# Side-chain replacements in a minibinder against a SUKH-4 immunity protein

The target is a SUKH-4 immunity protein from Micromonosporaceae.

Target sequence: MLADETQTWQLLRDCDDPDHLEFPADYRQDRANARFNQLAGGLDAAFGGRCLIDRGQDASFHGRIDIPIVASATGRQLTVVISNFGDLAVLAVDNPGVWDDAETAELLHPVDANRIHRALDELGYTLIREDPLWEPYDGTVMYLREHAAKWWERYFDYL

Starting binder sequence: MEEVRGPSPDLKEAYQRAIELEPEVLENDLDEVIVDYGGKRFLFIFQISPRGYLLKRVRVEDLNQ

Structure prediction before any mutation:
Amino acid sequence: MLADETQTWQLLRDCDDPDHLEFPADYRQDRANARFNQLAGGLDAAFGGRCLIDRGQDASFHGRIDIPIVASATGRQLTVVISNFGDLAVLAVDNPGVWDDAETAELLHPVDANRIHRALDELGYTLIREDPLWEPYDGTVMYLREHAAKWWERYFDYL
Amino acid sequence: MEEVRGPSPDLKEAYQRAIELEPEVLENDLDEVIVDYGGKRFLFIFQISPRGYLLKRVRVEDLNQ
Repeated sequence: MLADETQTWQLLRDCDDPDHLEFPADYRQDRANARFNQLAGGLDAAFGGRCLIDRGQDASFHGRIDIPIVASATGRQLTVVISNFGDLAVLAVDNPGVWDDAETAELLHPVDANRIHRALDELGYTLIREDPLWEPYDGTVMYLREHAAKWWERYFDYL
Repeated sequence: MEEVRGPSPDLKEAYQRAIELEPEVLENDLDEVIVDYGGKRFLFIFQISPRGYLLKRVRVEDLNQ
């Protein structure tokens, strides 16, 4: 699923369980790993076997797949980041936090975008907008509010 | 240094300068590029491999005077 900004905010609010900071209540590590490995294999195949895959889950961050400049249509790195929560995925140009959503749309070639969108959708991931993630965290987890966190830290924290 | 906390004009300028330095491609090697701009120090961490170079991390600190 490709979420717009309104749908992104609804997902960020709906997934925000104050009792579960790193893993959702129904988290199954074997299922999460298997799905991520399928995603990594699919993206690697779509981009000619050149992706770099980071399976080093930490905190709310599940994993990361980088598509290097030699594989993308524009000569820019593309990065997919997966959360432990809500089937949430982010697609960034270069690295998360570099470009806003409007800039990303300009830098992202439609062929590359379609390949990534299809791979995520086929595996049940939801691709969300990045801009909301850089807003101050105002959800239900008091630790994050007290530390002036961003919504990014709620779902993609990597320590 | 701490992780970059979102897009900014200073980050974009610093990043453009960092990619102009063209990291060398060495398998499983990391290259760090430091750019001072706008009163801040940006650290760009690239992973260099036969598959190409990849931006893996961006960190920032204020340059207090």

All structures and outcomes here are computed predictions rather than measurements, and real binding may differ.

## The binder's first helix and the loop before it

What happens when the starting binder, the first working design, takes L11Y and Y15R? In its helix, L11 grazes target G97 and V98, while Y15 hydrogen-bonds to target D94 and rests against D94, V98 and W99.

Predicted binding is reduced, and the variant cannot be placed reliably on the target. Losing the ring at position 15 or crowding position 11 could be responsible, but the two effects cannot be separated.

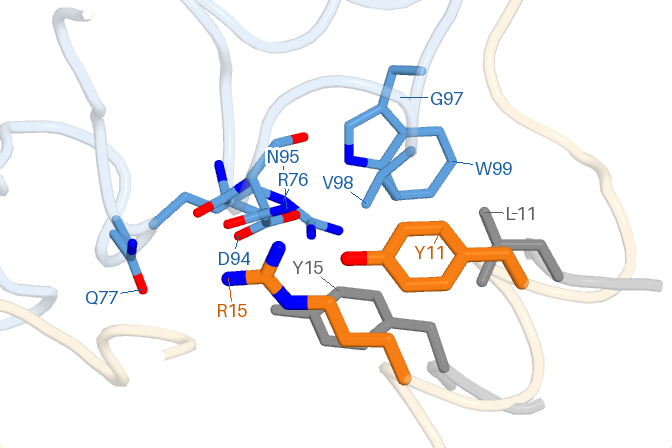
Y15R and L11Y, laid onto the earlier design's pose near target D94, G97, V98 and W99, with old side chains gray, new ones orange and target residues blue. Here and below, any dashes link polar atoms that lie close in one sampled model; only those that persist from model to model count as bonds in the text.

How does R5M fare? Binder loop residue R5 hydrogen-bonds to the backbone of target A148, lies along K150 and forms a salt bridge with E153.

Predicted binding is essentially unchanged, and the working design keeps R5. Methionine retains only the contact with target K150, which suggests that arginine's polar interactions add little here.

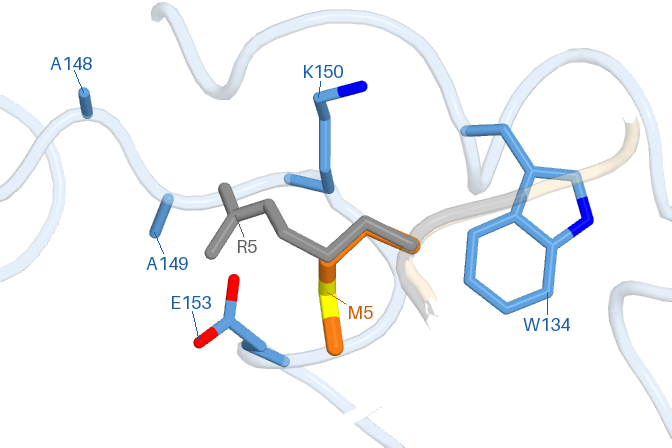
R5M beside target A148, K150 and E153.

What does P7T do in the same loop? Binder P7 nestles against target G97, V98, W99, D100 and W134.

This replacement reduces predicted binding and leaves the binder's placement uncertain. Proline's ring probably both fits this largely nonpolar patch and stiffens the loop, a combination threonine cannot offer.

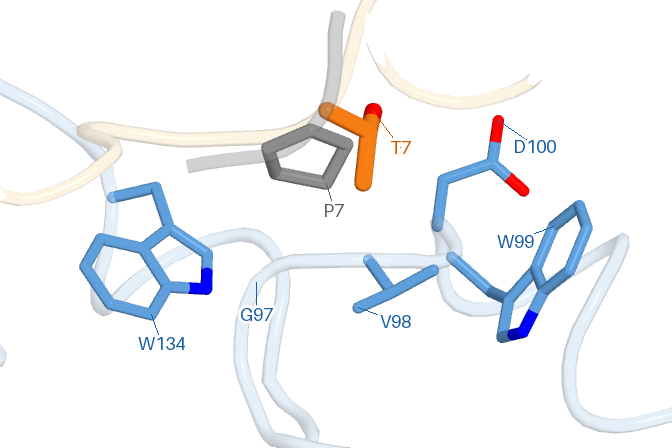
P7T with target G97, V98, W99, D100 and W134.

And what of P7S together with Q47E? Binder P7 occupies the patch just described, while Q47, on the third strand, lightly brushes target L52.

Again predicted binding is reduced, with no dependable model of the complex. The result fits a need for proline at position 7, although the new charge at position 47 may contribute.

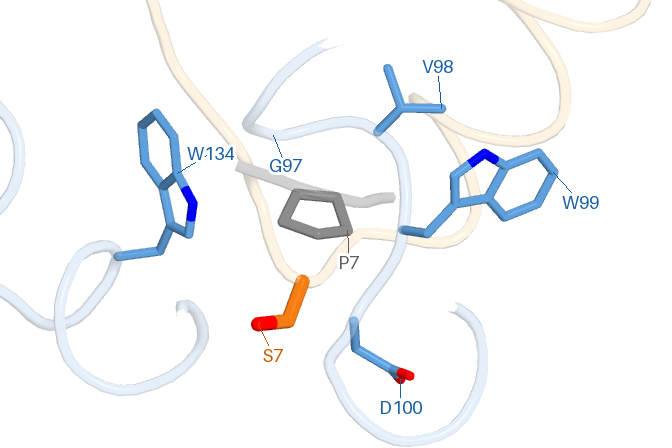
P7S near target V98, W99 and W134.

## The binder's fourth strand and the loop leading into it

What follows from reversing a charge with R51D? Binder R51 lies against target R50 and hydrogen-bonds to the backbone of target C51.

Predicted binding is greatly improved, and this variant becomes the working design. D51 forms a salt bridge with target R50 and touches both R50 and V70. The likely reason is electrostatic: two positive side chains were neighbours, and aspartate turns that repulsion into attraction.

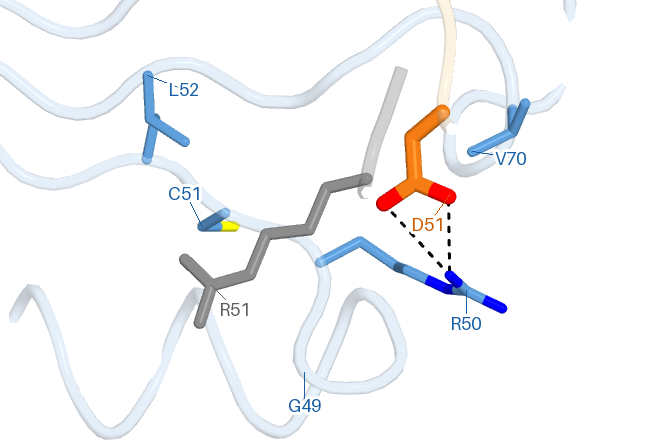
R51D among target R50, C51 and V70.

How do L54I and K56E affect the fourth strand? Binder L54 contacts target L52, D66, P68 and Q77. Binder K56 makes a salt bridge with target D66 and a backbone hydrogen bond to R64, whose positive charge is close to its own.

The pair reduces predicted binding and is set aside. I54 meets the same residues as leucine, and E56 keeps the backbone bond but loses the salt bridge. Placing a negative charge beside target D66 is a plausible cause, though isoleucine's different shape could also matter.

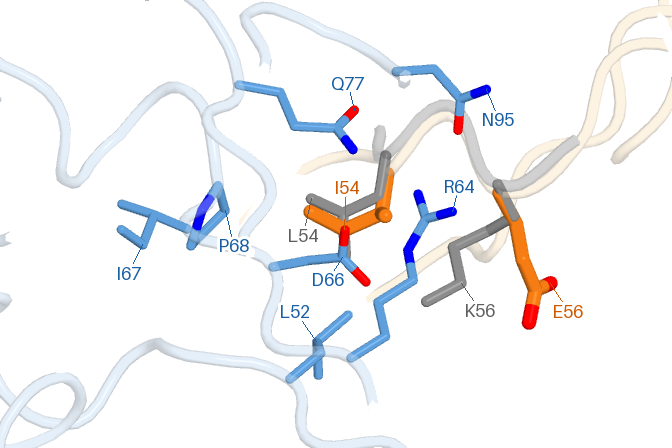
L54I and K56E facing target L52, R64, D66, P68 and Q77.

## The binder's N-terminal loop and helix, and the scaffold around them

What comes of combining E3V with K12W? Binder E3 sits near the similarly negative target D157. On the helix, binder K12 leans on target W99 and E103, forming a salt bridge with the latter.

Predicted binding is sharply reduced, and no bound arrangement can be trusted. Tryptophan cannot pair with the charge of target E103 and may be too bulky, but E3V could share the blame.

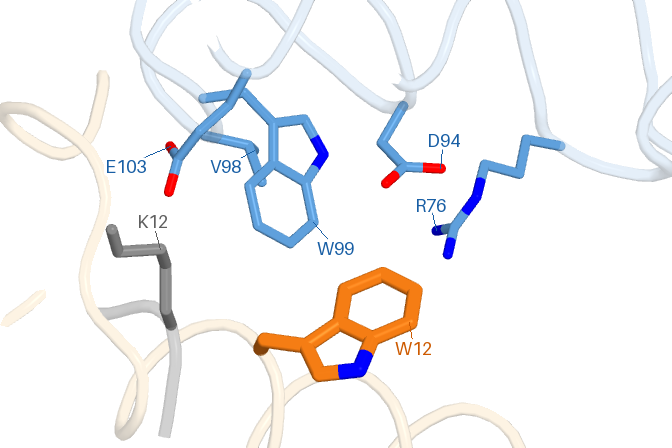
K12W near target V98, W99 and E103.

Does K12R alone make a difference? It keeps the positive charge where the binder's lysine meets target W99 and E103.

Predicted binding is reduced, so K12 stays. Arginine touches the same residues and preserves the salt bridge, leaving the loss unexplained by the contacts. Its broad, flat tip may simply fit less well.

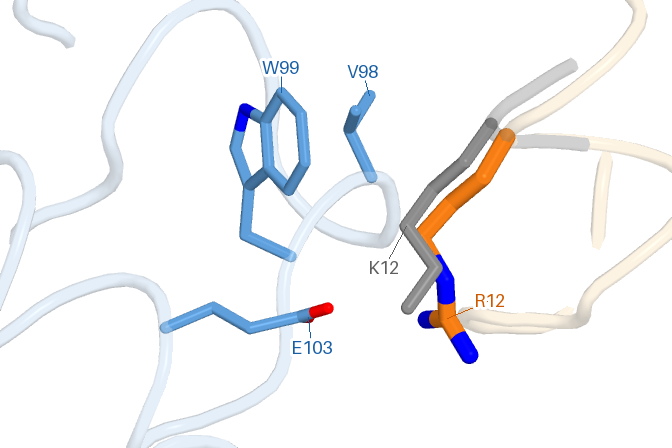
K12R beside target V98, W99 and E103.

What is the effect of G6Q with Y53F? Binder G6 has only glancing contact with target G97 and W134, as does binder Y53, on the fourth strand, with target I69 and Q77.

This variant shows greatly reduced predicted binding. Q6 reaches target W134 and hydrogen-bonds to K150, but binder R5 loses its bond to the target A148 backbone. F53 remains peripheral. Glycine may allow a loop shape that glutamine disturbs, although removal of the tyrosine hydroxyl is not tested separately.

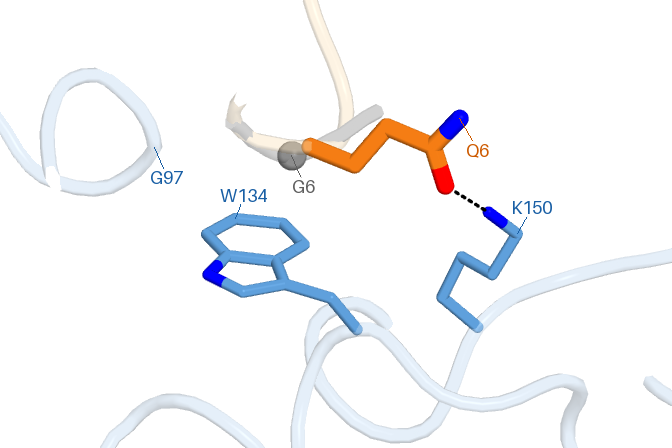
G6Q with target G97, W134 and K150.

How does the helix respond to L11I? Binder L11 only skims target G97 and V98.

The replacement reduces predicted binding, and leucine is retained. I11 sits more firmly against target V98, while binder R5 loses its packing against target K150. Isoleucine branches close to the backbone, which may suit the helix less well or shift the binder's seating.

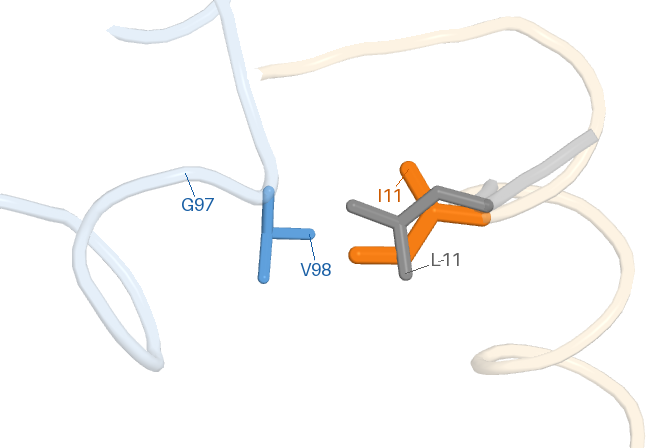
L11I next to target G97 and V98.

What about I19Q and F46Y, on the binder's helix and third strand? Neither original residue has a consistent contact with the target.

Predicted binding is improved, and both replacements enter the working design. The new side chains also make no lasting target contact. Elsewhere, binder V4 now meets target W134 and binder L11 meets V98, while binder R5 gives up interactions with target A148, K150 and E153. An indirect effect on the fold or its seating seems likely, and neither replacement can be credited alone.

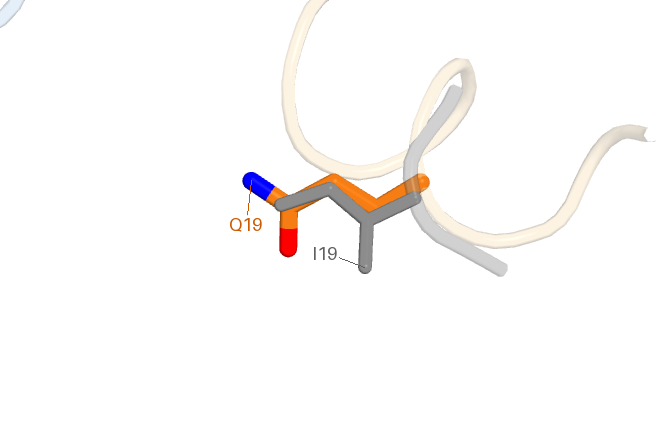
I19Q, with no target residue near enough to be drawn.

Where do V4I and D31A lead? Binder V4 rests on target W134, whereas D31, on the binder's second strand, has no regular partner on the target.

Together they improve predicted binding and are carried forward. I4 lies against target G97, and A31 stays out of the interface. Binder R5 regains its bond to target A148 and its contact with K150, despite their like charges, while binder L11 eases off target V98. The loop may be better seated, or removing the charge at position 31 may help the scaffold.

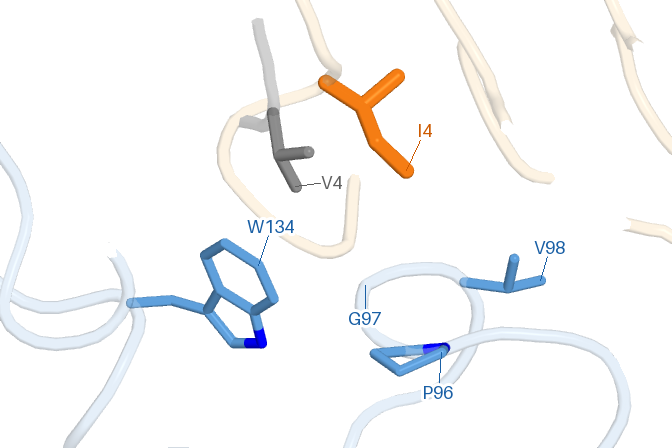
V4I near target P96, G97, V98 and W134.

## The strand pairing and its flanks

What happens with L54T and K56Q? In the working design, binder L54 touches target L52, D66 and Q77. Binder K56 lies against target R64, shares a backbone hydrogen bond with it and forms a salt bridge with D66.

Predicted binding stays about the same, and the variant is not adopted. T54 keeps leucine's neighbours, and Q56 keeps the backbone bond while hydrogen-bonding to target D66. Binder R57 and V58 gain contacts with target Y158 and N95, respectively. A neutral partner for D66 appears acceptable, though gains and losses could be cancelling.

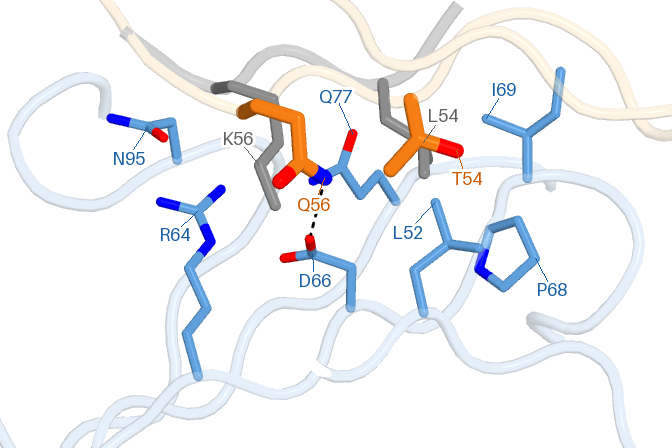
L54T and K56Q opposite target L52, R64, D66 and Q77.

How does the binder take R5Q with L55Q? Its R5 engages target A148, K150 and E153. Its L55 makes backbone hydrogen bonds to target R64 and Q77 and touches N95.

Predicted binding is strongly reduced. Q5 merely brushes target G97 and W134, and binder I4 moves from G97 to W134. Q55 keeps the backbone bonds and contacts target D94 and N95. Since methionine is tolerated at position 5, the cost may come from losing the contact with target K150 or from partly burying a polar amide at position 55.

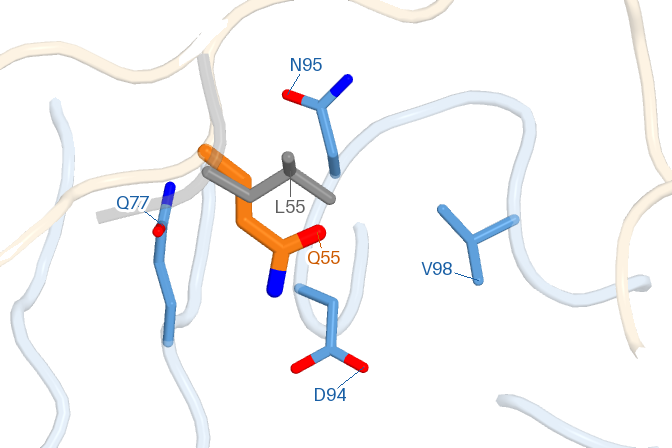
L55Q among target Q77, D94, N95 and V98.

What do Y15F and R57Y change? Binder Y15 hydrogen-bonds to target D94 and lies against D94, V98 and W99, while binder R57, on the fourth strand, just reaches target N95.

They leave predicted binding much as it was, and neither is kept. F15 preserves the ring's contacts without the hydrogen bond, and Y57 grazes target Y158. This suggests that the ring at position 15 matters more than its hydroxyl.

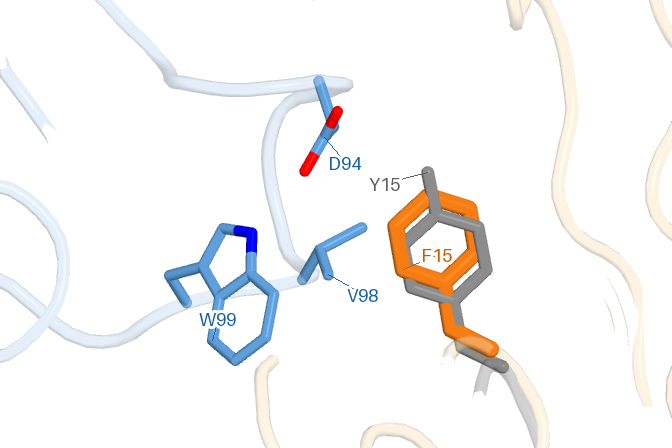
Y15F against target D94, V98 and W99.

Does R59F matter, farther along the strand? Binder R59 makes no persistent contact with the target.

Predicted binding is effectively unchanged, so R59 remains. Phenylalanine finds no steady partner either, probably because this position lies outside the interface.

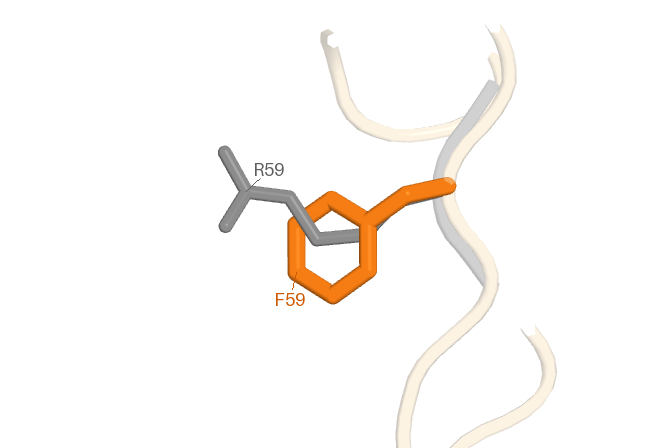
R59F, with no target residue close enough to show.

## The interface as a whole

The best design carries V4I, I19Q, D31A, F46Y and R51D. Its predicted binding is greatly improved over the start, and its interface is modelled with confidence.

Final binder sequence: MEEIRGPSPDLKEAYQRAQELEPEVLENDLAEVIVDYGGKRFLFIYQISPDGYLLKRVRVEDLNQ

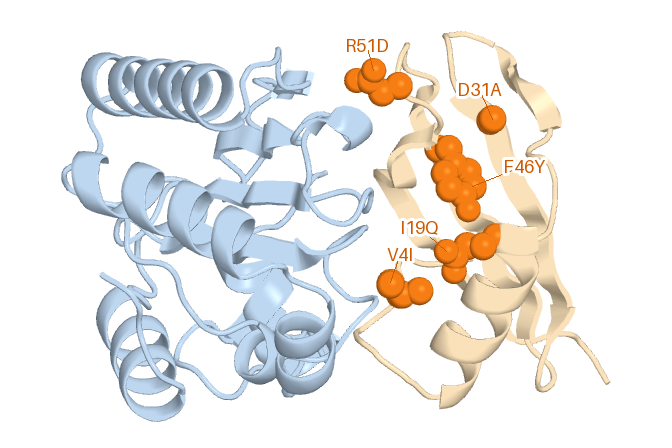
The whole final complex, with the target pale blue, the binder pale orange and side chains that differ from the start as orange spheres.

The predictions most clearly favor aspartate over arginine at binder position 51, near target R50 and V70. Only its V70 contact persists in the final model, so removing repulsion may matter more than forming a salt bridge.

Around target G97 to W99, they favor binder proline at 7, an aromatic ring at 15, and lysine at 12 to pair with target E103. Leucine is preferred over isoleucine at 11, and a long side chain at 5, arginine or methionine, can lie along target K150. The fourth strand holds target R64 and Q77 through backbone hydrogen bonds. Judging from paired replacements, it is best served by leucine at 55 and by lysine or glutamine at 56, facing target D66. Binder Q19 with Y46, and I4 with A31, are favored as pairs.

The predictions argue against threonine at binder position 7 and arginine at 12. With less certainty, because other replacements accompany them, they also disfavor glutamine at 6 or 55, serine at 7, bulky aromatics at 11 or 12, arginine at 15 and a negative charge at 56.